Side-chain preferences of a nanobody at a site on a Vagococcus fluvialis protein

An aspartate at the end of a loop, just before a strand, lay in the middle of the site studied here, with a lysine-bearing helix to one side. The target was a saccharopine dehydrogenase NADP-binding domain-containing protein from Vagococcus fluvialis, possibly just one domain of it, and the binder was a nanobody (VHH). All structures, and all judgments of whether a swap strengthened, weakened or maintained binding, came from computation rather than experiment.

Target sequence: MKNKLLIIGGHGAVGSIILKDLIRKGIPESKIVIAGRNKEKMAAFIKKEKLAIDYLTLDIHQPVDKEVLKDIRMILMCIDQVGTEFVSELINLKIDYVDIYS

Starting nanobody: EVQLVESGGGVVQPGGSLRLSCVASRISVSTTAMAWYRQTPGNQRDWLATIFRGGDTVYADSVKGRFTVSRDNAKNTVYLQMNSLRPEDTALYYCRDLNTDYWGQGTLVTVSS

Backbone model:
Amino acid sequence: MKNKLLIIGGHGAVGSIILKDLIRKGIPESKIVIAGRNKEKMAAFIKKEKLAIDYLTLDIHQPVDKEVLKDIRMILMCIDQVGTEFVSELINLKIDYVDIYS
Amino acid sequence: EVQLVESGGGVVQPGGSLRLSCVASRISVSTTAMAWYRQTPGNQRDWLATIFRGGDTVYADSVKGRFTVSRDNAKNTVYLQMNSLRPEDTALYYCRDLNTDYWGQGTLVTVSS
Repeated sequence: MKNKLLIIGGHGAVGSIILKDLIRKGIPESKIVIAGRNKEKMAAFIKKEKLAIDYLTLDIHQPVDKEVLKDIRMILMCIDQVGTEFVSELINLKIDYVDIYS
Repeated sequence: EVQLVESGGGVVQPGGSLRLSCVASRISVSTTAMAWYRQTPGNQRDWLATIFRGGDTVYADSVKGRFTVSRDNAKNTVYLQMNSLRPEDTALYYCRDLNTDYWGQGTLVTVSS
């Protein structure tokens, strides 16, 4: 079932603010996953912030693995640079997409 | 339905060790983050440790160095190895699947002389 919000860059400066605001406003932690390239930084961030969430290792400059995104309903892009290929693949997977930098 | 069954609790003397098990069904422990919590009477559940799907682990400061979380994918089981136990470790211990928000029923640990 597609029911999760994926925050790409959710451990970064902008993404962490948005993530914490969503939780404060009542979005359950079990509905949120963060993504990025550095699993150690994401794990350290999750511990520091005392969050009950998981992470995905994802490089937006690589082809999308649809199994990795199978439970994702919406992606919030919180990193500055996005090529058009990644967004095009999300359209094909029917995943909702929001980019705070566009 | 996801089911999580904790076991391995019991009565142990201060300074002793116990290993708790959390056996999962209808999920694979290798595809989700699993966490351990404990609860004392009248208090909220306290987070202790997480093992992420990628294998990285993080610990609460109160248990770091004494407790170790691990998993055995072949047995679909997550473990909590507890060493140097203290009376304040007395609690009901739960495992939790973070991606589905399912909890086990808990296993009781009593540290008493």

Residues were numbered sequentially along each chain, without an antibody numbering scheme. In the starting model the aspartate, target D54, was held by binder A33 of CDR1 and R53 of CDR2. Binder F52, D56, V58 and Y59 of CDR2, with framework residues W47 and D61, faced the target helix carrying K39, A43, I46 and K47. From CDR3, L98 rested on target A52 and N99 reached target K4. Each step swapped binder residues in the best design so far, called the parent, and was compared with it.

1. L98->G, in CDR3, was predicted to impair binding severely. The leucine had lain against A52 in a target loop, and with glycine no reliable complex was modelled. Removing the side chain probably took away a hydrophobic support, and glycine may also have loosened the short CDR3. The starting design remained the parent.

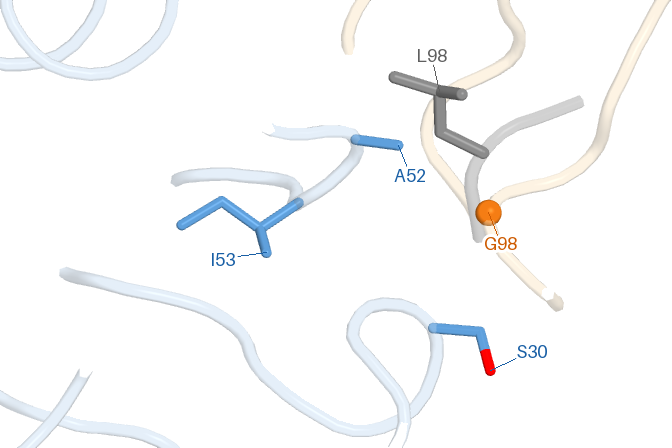
L98->G near target S30, A52 and I53, with the old side chain gray, the new one orange and target residues blue, as in all close-ups. Only one of the repeated predictions is pictured each time, with dashes for its possible hydrogen bonds; the text counts only contacts that most of the models share.

2. N99->S, also in CDR3, gave higher predicted affinity and became the new parent. Asparagine and serine both formed a hydrogen bond from their backbone to K4, on a target strand, so the contacts did not explain the gain. The smaller polar side chain may simply have been easier to accommodate.

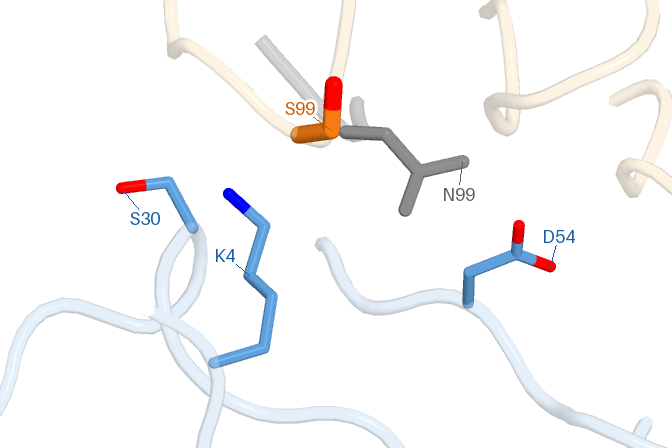
N99->S with target K4, S30 and D54.

3. R53->Q, in CDR2, was strongly disfavored by the calculation and was dropped. The arginine had formed a salt bridge with target D54 and lain across both D54 and L56. Glutamine kept the backbone hydrogen bond and the packing at D54, and made a further hydrogen bond there, but lost the salt bridge and the contact with L56. A shorter, neutral amide appeared to be a poor substitute for arginine's reach and charged guanidinium group.

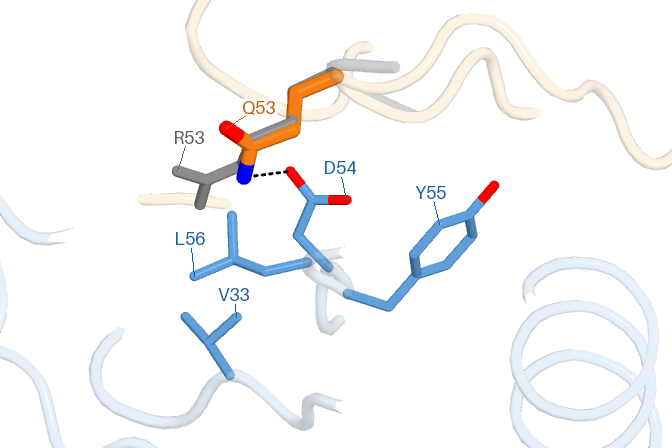
R53->Q with target V33, D54, Y55 and L56.

4. Y59->R, in CDR2, was predicted to improve binding and joined S99 in the parent. With either residue, the contact was a hydrogen bond from the binder backbone to target K47. Neither side chain had a contact of its own with the target, which left the improvement without a clear structural cause.

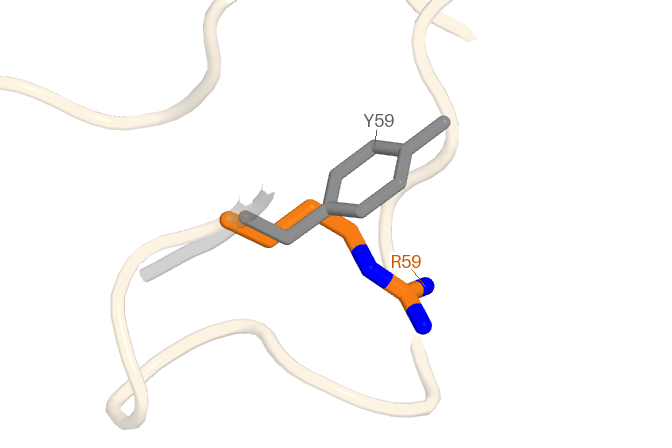
Y59->R, with no target residue near enough to be drawn.

5. With F52->V, in CDR2, predicted affinity was much lower, and the parent was kept. The phenylalanine had covered target A43 and I46 on the helix and Y55 on the strand, whereas valine touched only D54 and Y55. The backbone hydrogen bonds from binder A33 to target D54 and from binder R59 to target K47 also disappeared, and binder K64 came close to the like-charged K47. Binder R53 gained a salt bridge with target D71, and binder D56 was no longer near the like-charged target E40, but these changes did not compensate. Valine was probably too short to span the hydrophobic patch between helix and strand.

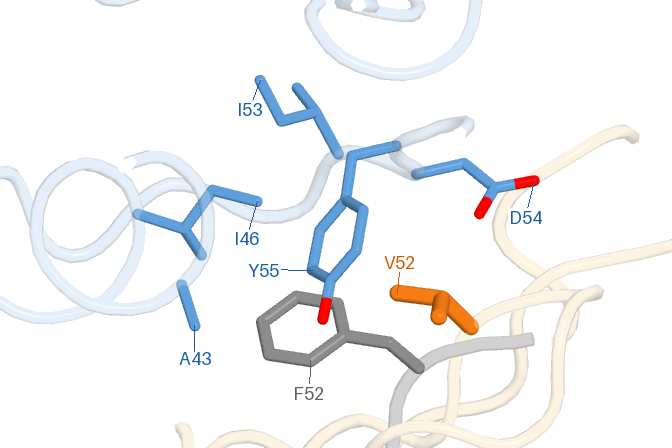
F52->V with target A43, I46, I53, D54 and Y55.

6. A33->G/L98->F/S99->Q, spanning CDR1 and CDR3, was predicted to be highly damaging and was not retained. Glycine 33 kept its backbone hydrogen bond to target D54 but lost the packing that alanine had provided. Phenylalanine 98 extended the leucine's contact from target A52 to I53 and D54, while glutamine 99 gave up the hydrogen bond to target K4 and only grazed it. Elsewhere, binder R53 paired with target D71, and binder D56 settled against target Y55, no longer close to E40. The losses at positions 33 and 99 were plausible causes, but the three swaps could not be separated.

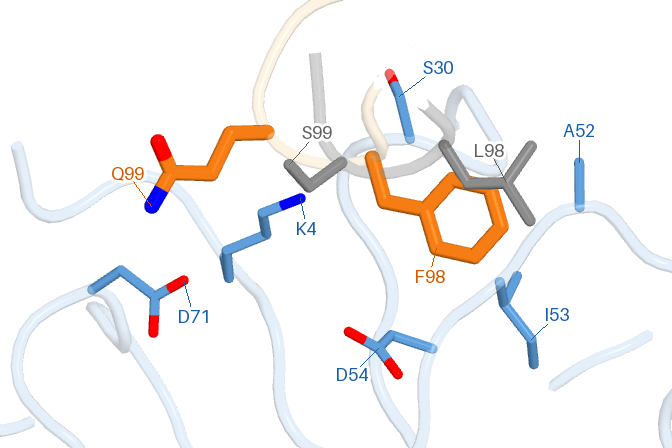
L98->F/S99->Q with target K4, S30, A52, I53, D54 and D71.

7. The calculation strongly disfavored F52->Y, leaving the parent unchanged. Although tyrosine added only a hydroxyl, it lost the contacts with target A43 and I46 and, like valine, lay on D54 and Y55. Binder V58 also lost contact with target A43, and binder R53 lost its backbone hydrogen bond to target D54. The nonpolar face of the helix seemed to have no suitable place for the hydroxyl, so an aromatic ring alone was not enough.

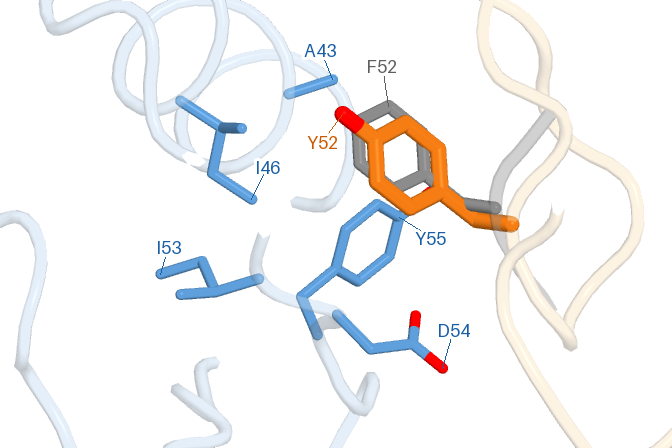
F52->Y with target A43, I46, I53, D54 and Y55.

8. L98->N lowered predicted affinity sharply and was discarded. The leucine's contact with target A52 gave way to a model with no dependable binding orientation. Because asparagine is close to leucine in size, the result suggested that this position needed nonpolar surface, which a short amide could not offer to an alanine methyl group.

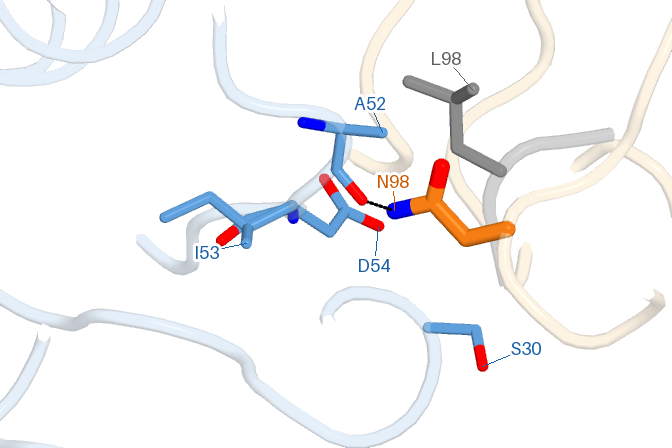
L98->N with target S30, A52, I53 and D54.

9. T32->I, in CDR1, was predicted to be tolerated, with no clear gain, and the parent kept its threonine. Both residues only brushed target D54. Exchanging a polar branched side chain for a nonpolar one probably mattered little because the position lay at the margin of the interface.

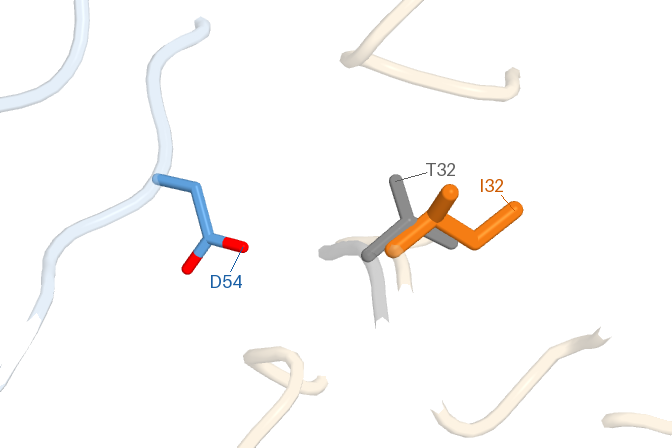
T32->I with target D54.

10. L98->W was predicted to impair binding greatly and was set aside. Where leucine had rested on target A52, tryptophan yielded no trustworthy arrangement of the two proteins. Hydrophobicity was therefore not sufficient, and the broad, two-ring indole may have exceeded the room beside this target loop.

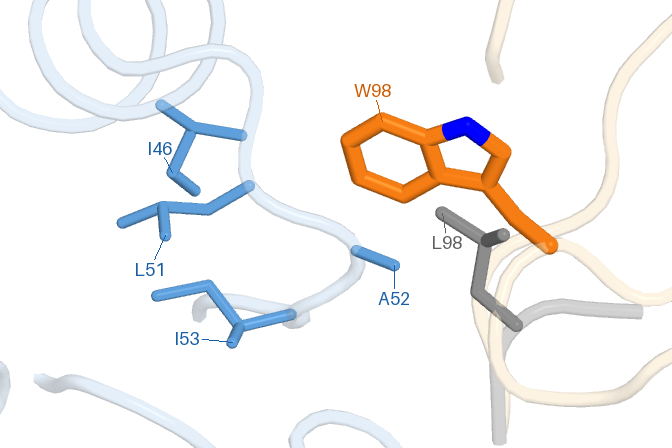
L98->W with target I46, L51, A52 and I53.

11. For R53->W, predicted affinity was far lower, and arginine stayed. The parent's salt bridge and backbone hydrogen bond to target D54, and its packing on D54 and L56, had no counterpart in the variant, which could not be placed with confidence. Tryptophan could not pair with a carboxylate as arginine did, and its rigid bulk was probably a further obstacle.

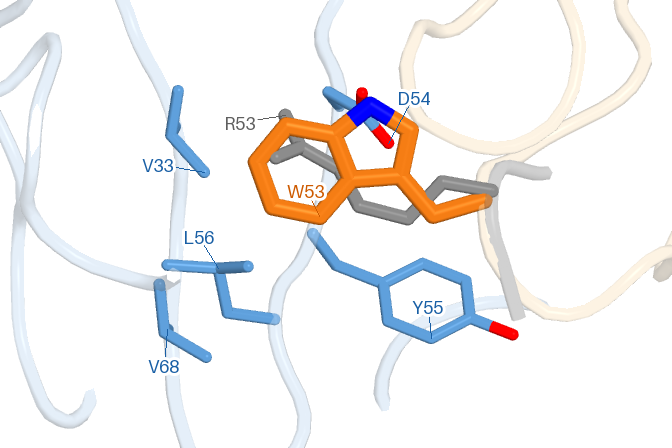
R53->W with target V33, D54, Y55, L56 and V68.

12. A33->W/G54->R/L98->G, with one swap in each CDR, was heavily disfavored by the calculation and was rejected. In the parent, binder A33 had sat against target D54, binder G54 had made no stable target contact, and binder L98 had covered target A52. The variant gave no reliable complex. Since L98->G had done the same alone in step 1, nothing separate could be concluded about the other two swaps.

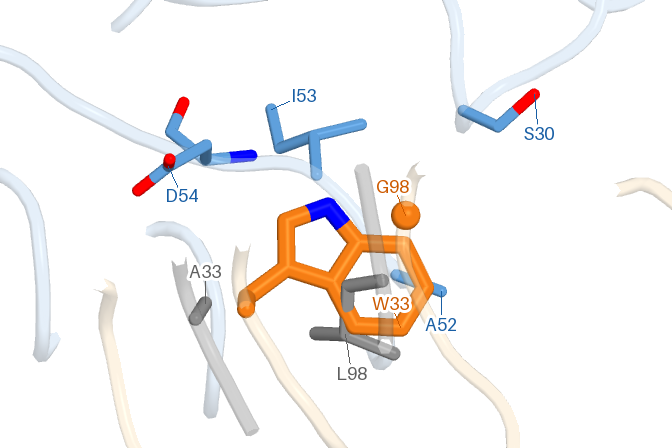
A33->W/L98->G with target S30, A52, I53 and D54.

13. V58->L/R59->Y/L98->Y, in CDR2 and CDR3, was predicted to be advantageous and became the parent. Leucine 58 lay on target A43 and K47, as valine had, and the restored tyrosine 59 kept the backbone hydrogen bond to K47. Tyrosine 98 covered target I53 as well as A52, suggesting that a single flat ring could fit along this loop. Binder R53 gained a salt bridge with target D71, and binder D56 was no longer near the like-charged target E40. Both of these changes had also appeared in the disfavored steps 5 and 6, so they did not ensure a gain. The wider packing at position 98 may have helped, but no single swap could be credited.

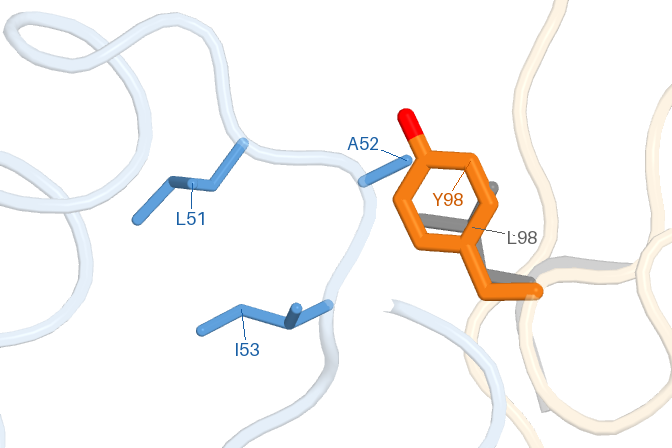
L98->Y with target L51, A52 and I53.

14. D101->N, in CDR3, left predicted affinity essentially unchanged and was not carried forward. Aspartate and asparagine each made only glancing contact with target S30, and the negative charge seemed to contribute little there. Binder F52 lost its contact with target A43 in this model, without evident cost.

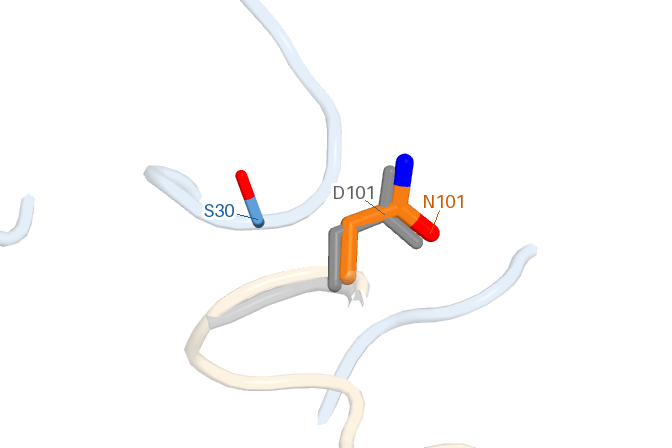
D101->N with target S30.

15. A33->Y, in CDR1, was predicted to be severely damaging, and the parent stood. Alanine had fitted against target D54 while its backbone formed a hydrogen bond to the same residue. With tyrosine, the binder had no well-defined position on the target. This close approach probably left room for little more than a methyl group, a reading compatible with the tryptophan variant of step 12.

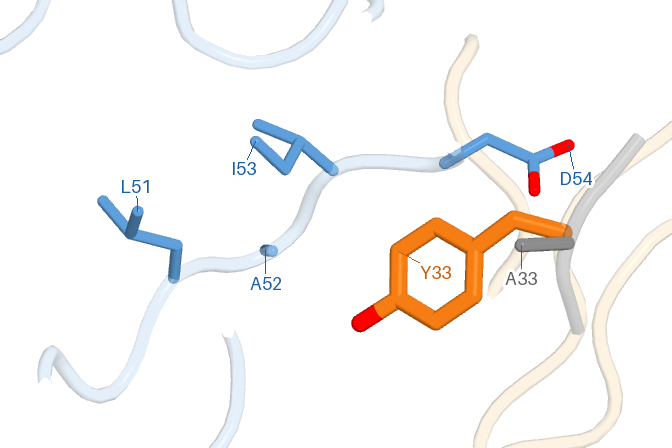
A33->Y laid onto the parent's pose, with target L51, A52, I53 and D54.

16. With R53->K, predicted affinity fell steeply, and the swap was not kept. In this parent the arginine formed salt bridges with both target D54 and D71, lay on D54 and L56, and made a backbone hydrogen bond to D54. Lysine preserved the charge yet produced no credible complex. Together with the glutamine and tryptophan results, this pointed to a need for arginine itself, whose longer side chain ends in a flat group able to donate hydrogen bonds in several directions.

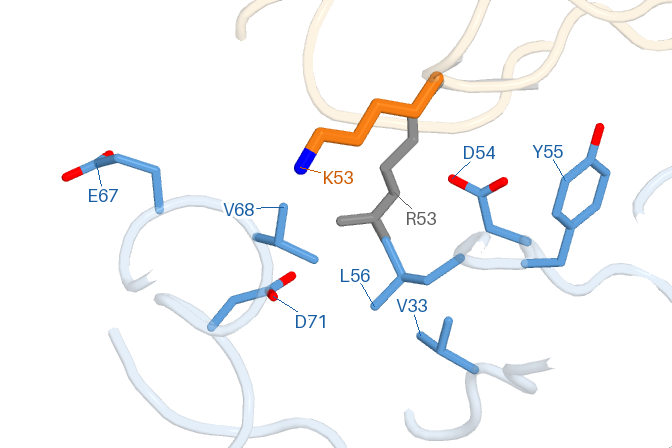
R53->K laid onto the parent's pose, with target V33, D54, Y55, L56, E67, V68 and D71.

17. R96->I, at the base of CDR3, was strongly disfavored by the calculation and was abandoned. The arginine had only skimmed target E29 and A52, yet no reliable complex was found with isoleucine. Such light contacts did not account for the size of the loss. The arginine may have supported the shape of CDR3 or supplied useful positive charge near target E29.

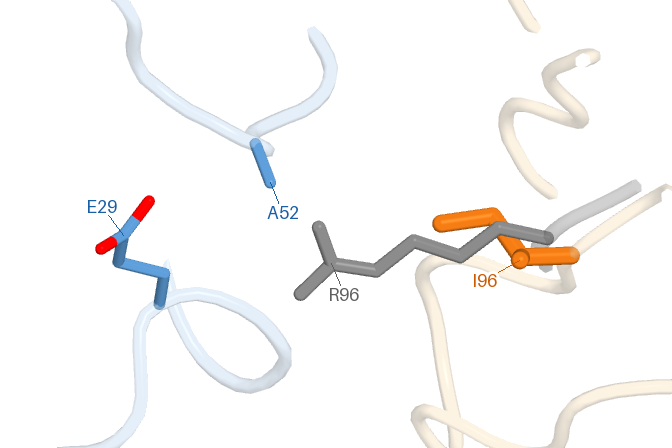
R96->I with target E29 and A52.

18. T31->E/F52->M/Y59->F, in CDR1 and CDR2, gave lower predicted affinity and did not replace the parent. Glutamate 31 turned a marginal contact with target K70 into packing and a salt bridge, and phenylalanine 59 kept the backbone hydrogen bond to target K47. Methionine 52 retained target D54 and Y55 but lost A43 and I46, as valine and tyrosine had. Binder D56 shifted its packing from target K39 to Y55, binder L58 left target K47, and binder S99 lost its hydrogen bond to target K4. A looser hold on the helix may have outweighed the new salt bridge, although the swaps were not tested separately.

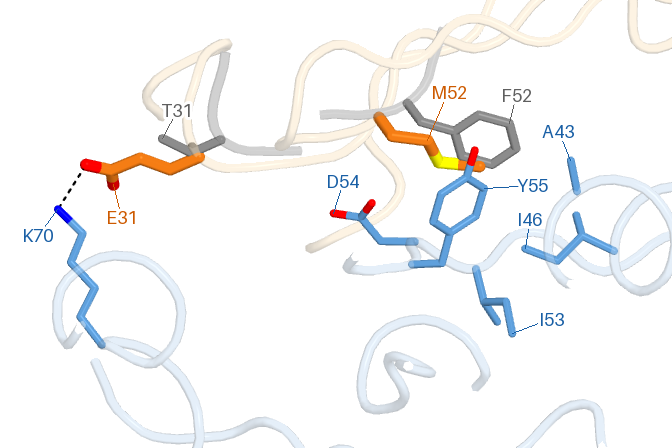
T31->E/F52->M with target A43, I46, I53, D54, Y55 and K70.

19. R96->F was predicted to impair binding markedly, and arginine was retained. As with isoleucine, the faint contacts with target E29 and A52 gave way to an uncertain placement of the whole binder. The shared outcome of two differently shaped hydrophobic residues suggested that arginine's charge or hydrogen bonding mattered, though its target contacts did not show how.

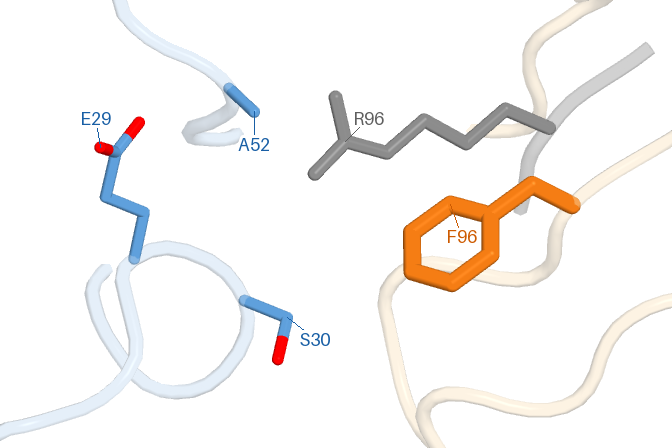
R96->F with target E29, S30 and A52.

The best design overall was that of step 13. It differed from the start by V58->L/L98->Y/N99->S, position 59 having returned to tyrosine. Its predicted affinity was much higher than that of the starting nanobody, and its interface was modelled with confidence.

Final nanobody: EVQLVESGGGVVQPGGSLRLSCVASRISVSTTAMAWYRQTPGNQRDWLATIFRGGDTLYADSVKGRFTVSRDNAKNTVYLQMNSLRPEDTALYYCRDYSTDYWGQGTLVTVSS

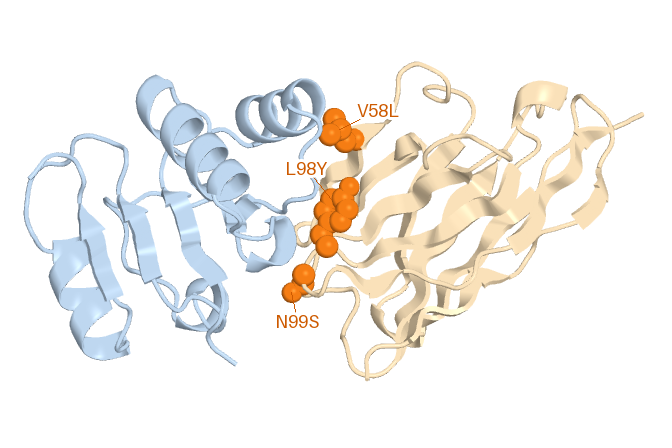
The whole final complex, with the target pale blue, the binder pale orange and the side chains that differ from the start as orange spheres.

The predictions favored a binder organized around target D54, with a small alanine at position 33 fitted against it and an arginine at 53 pairing with both D54 and D71 while lying on L56. Next to these, they favored phenylalanine at binder position 52, the only residue tried there that spanned target A43, I46 and Y55. Along the target helix, the best model placed the aliphatic binder L58 on A43 and K47, binder W47 against K47, and the acidic binder D56 and D61 opposite K39 and K47, respectively. Binder position 59 contacted the target through its backbone and accommodated tyrosine or arginine.

In CDR3, the calculations favored covering target A52 with leucine or, as part of the best combination, tyrosine at position 98. They preferred serine to asparagine at 99, whose backbone bonded to target K4, and favored keeping arginine at 96. The peripheral binder positions 32 and 101 each tolerated the one swap tried. The changes they argued against were a bulky ring at 33, replacement of R53 even by lysine, a smaller or hydroxylated residue at 52, glycine, asparagine or tryptophan at 98, and hydrophobic residues at 96.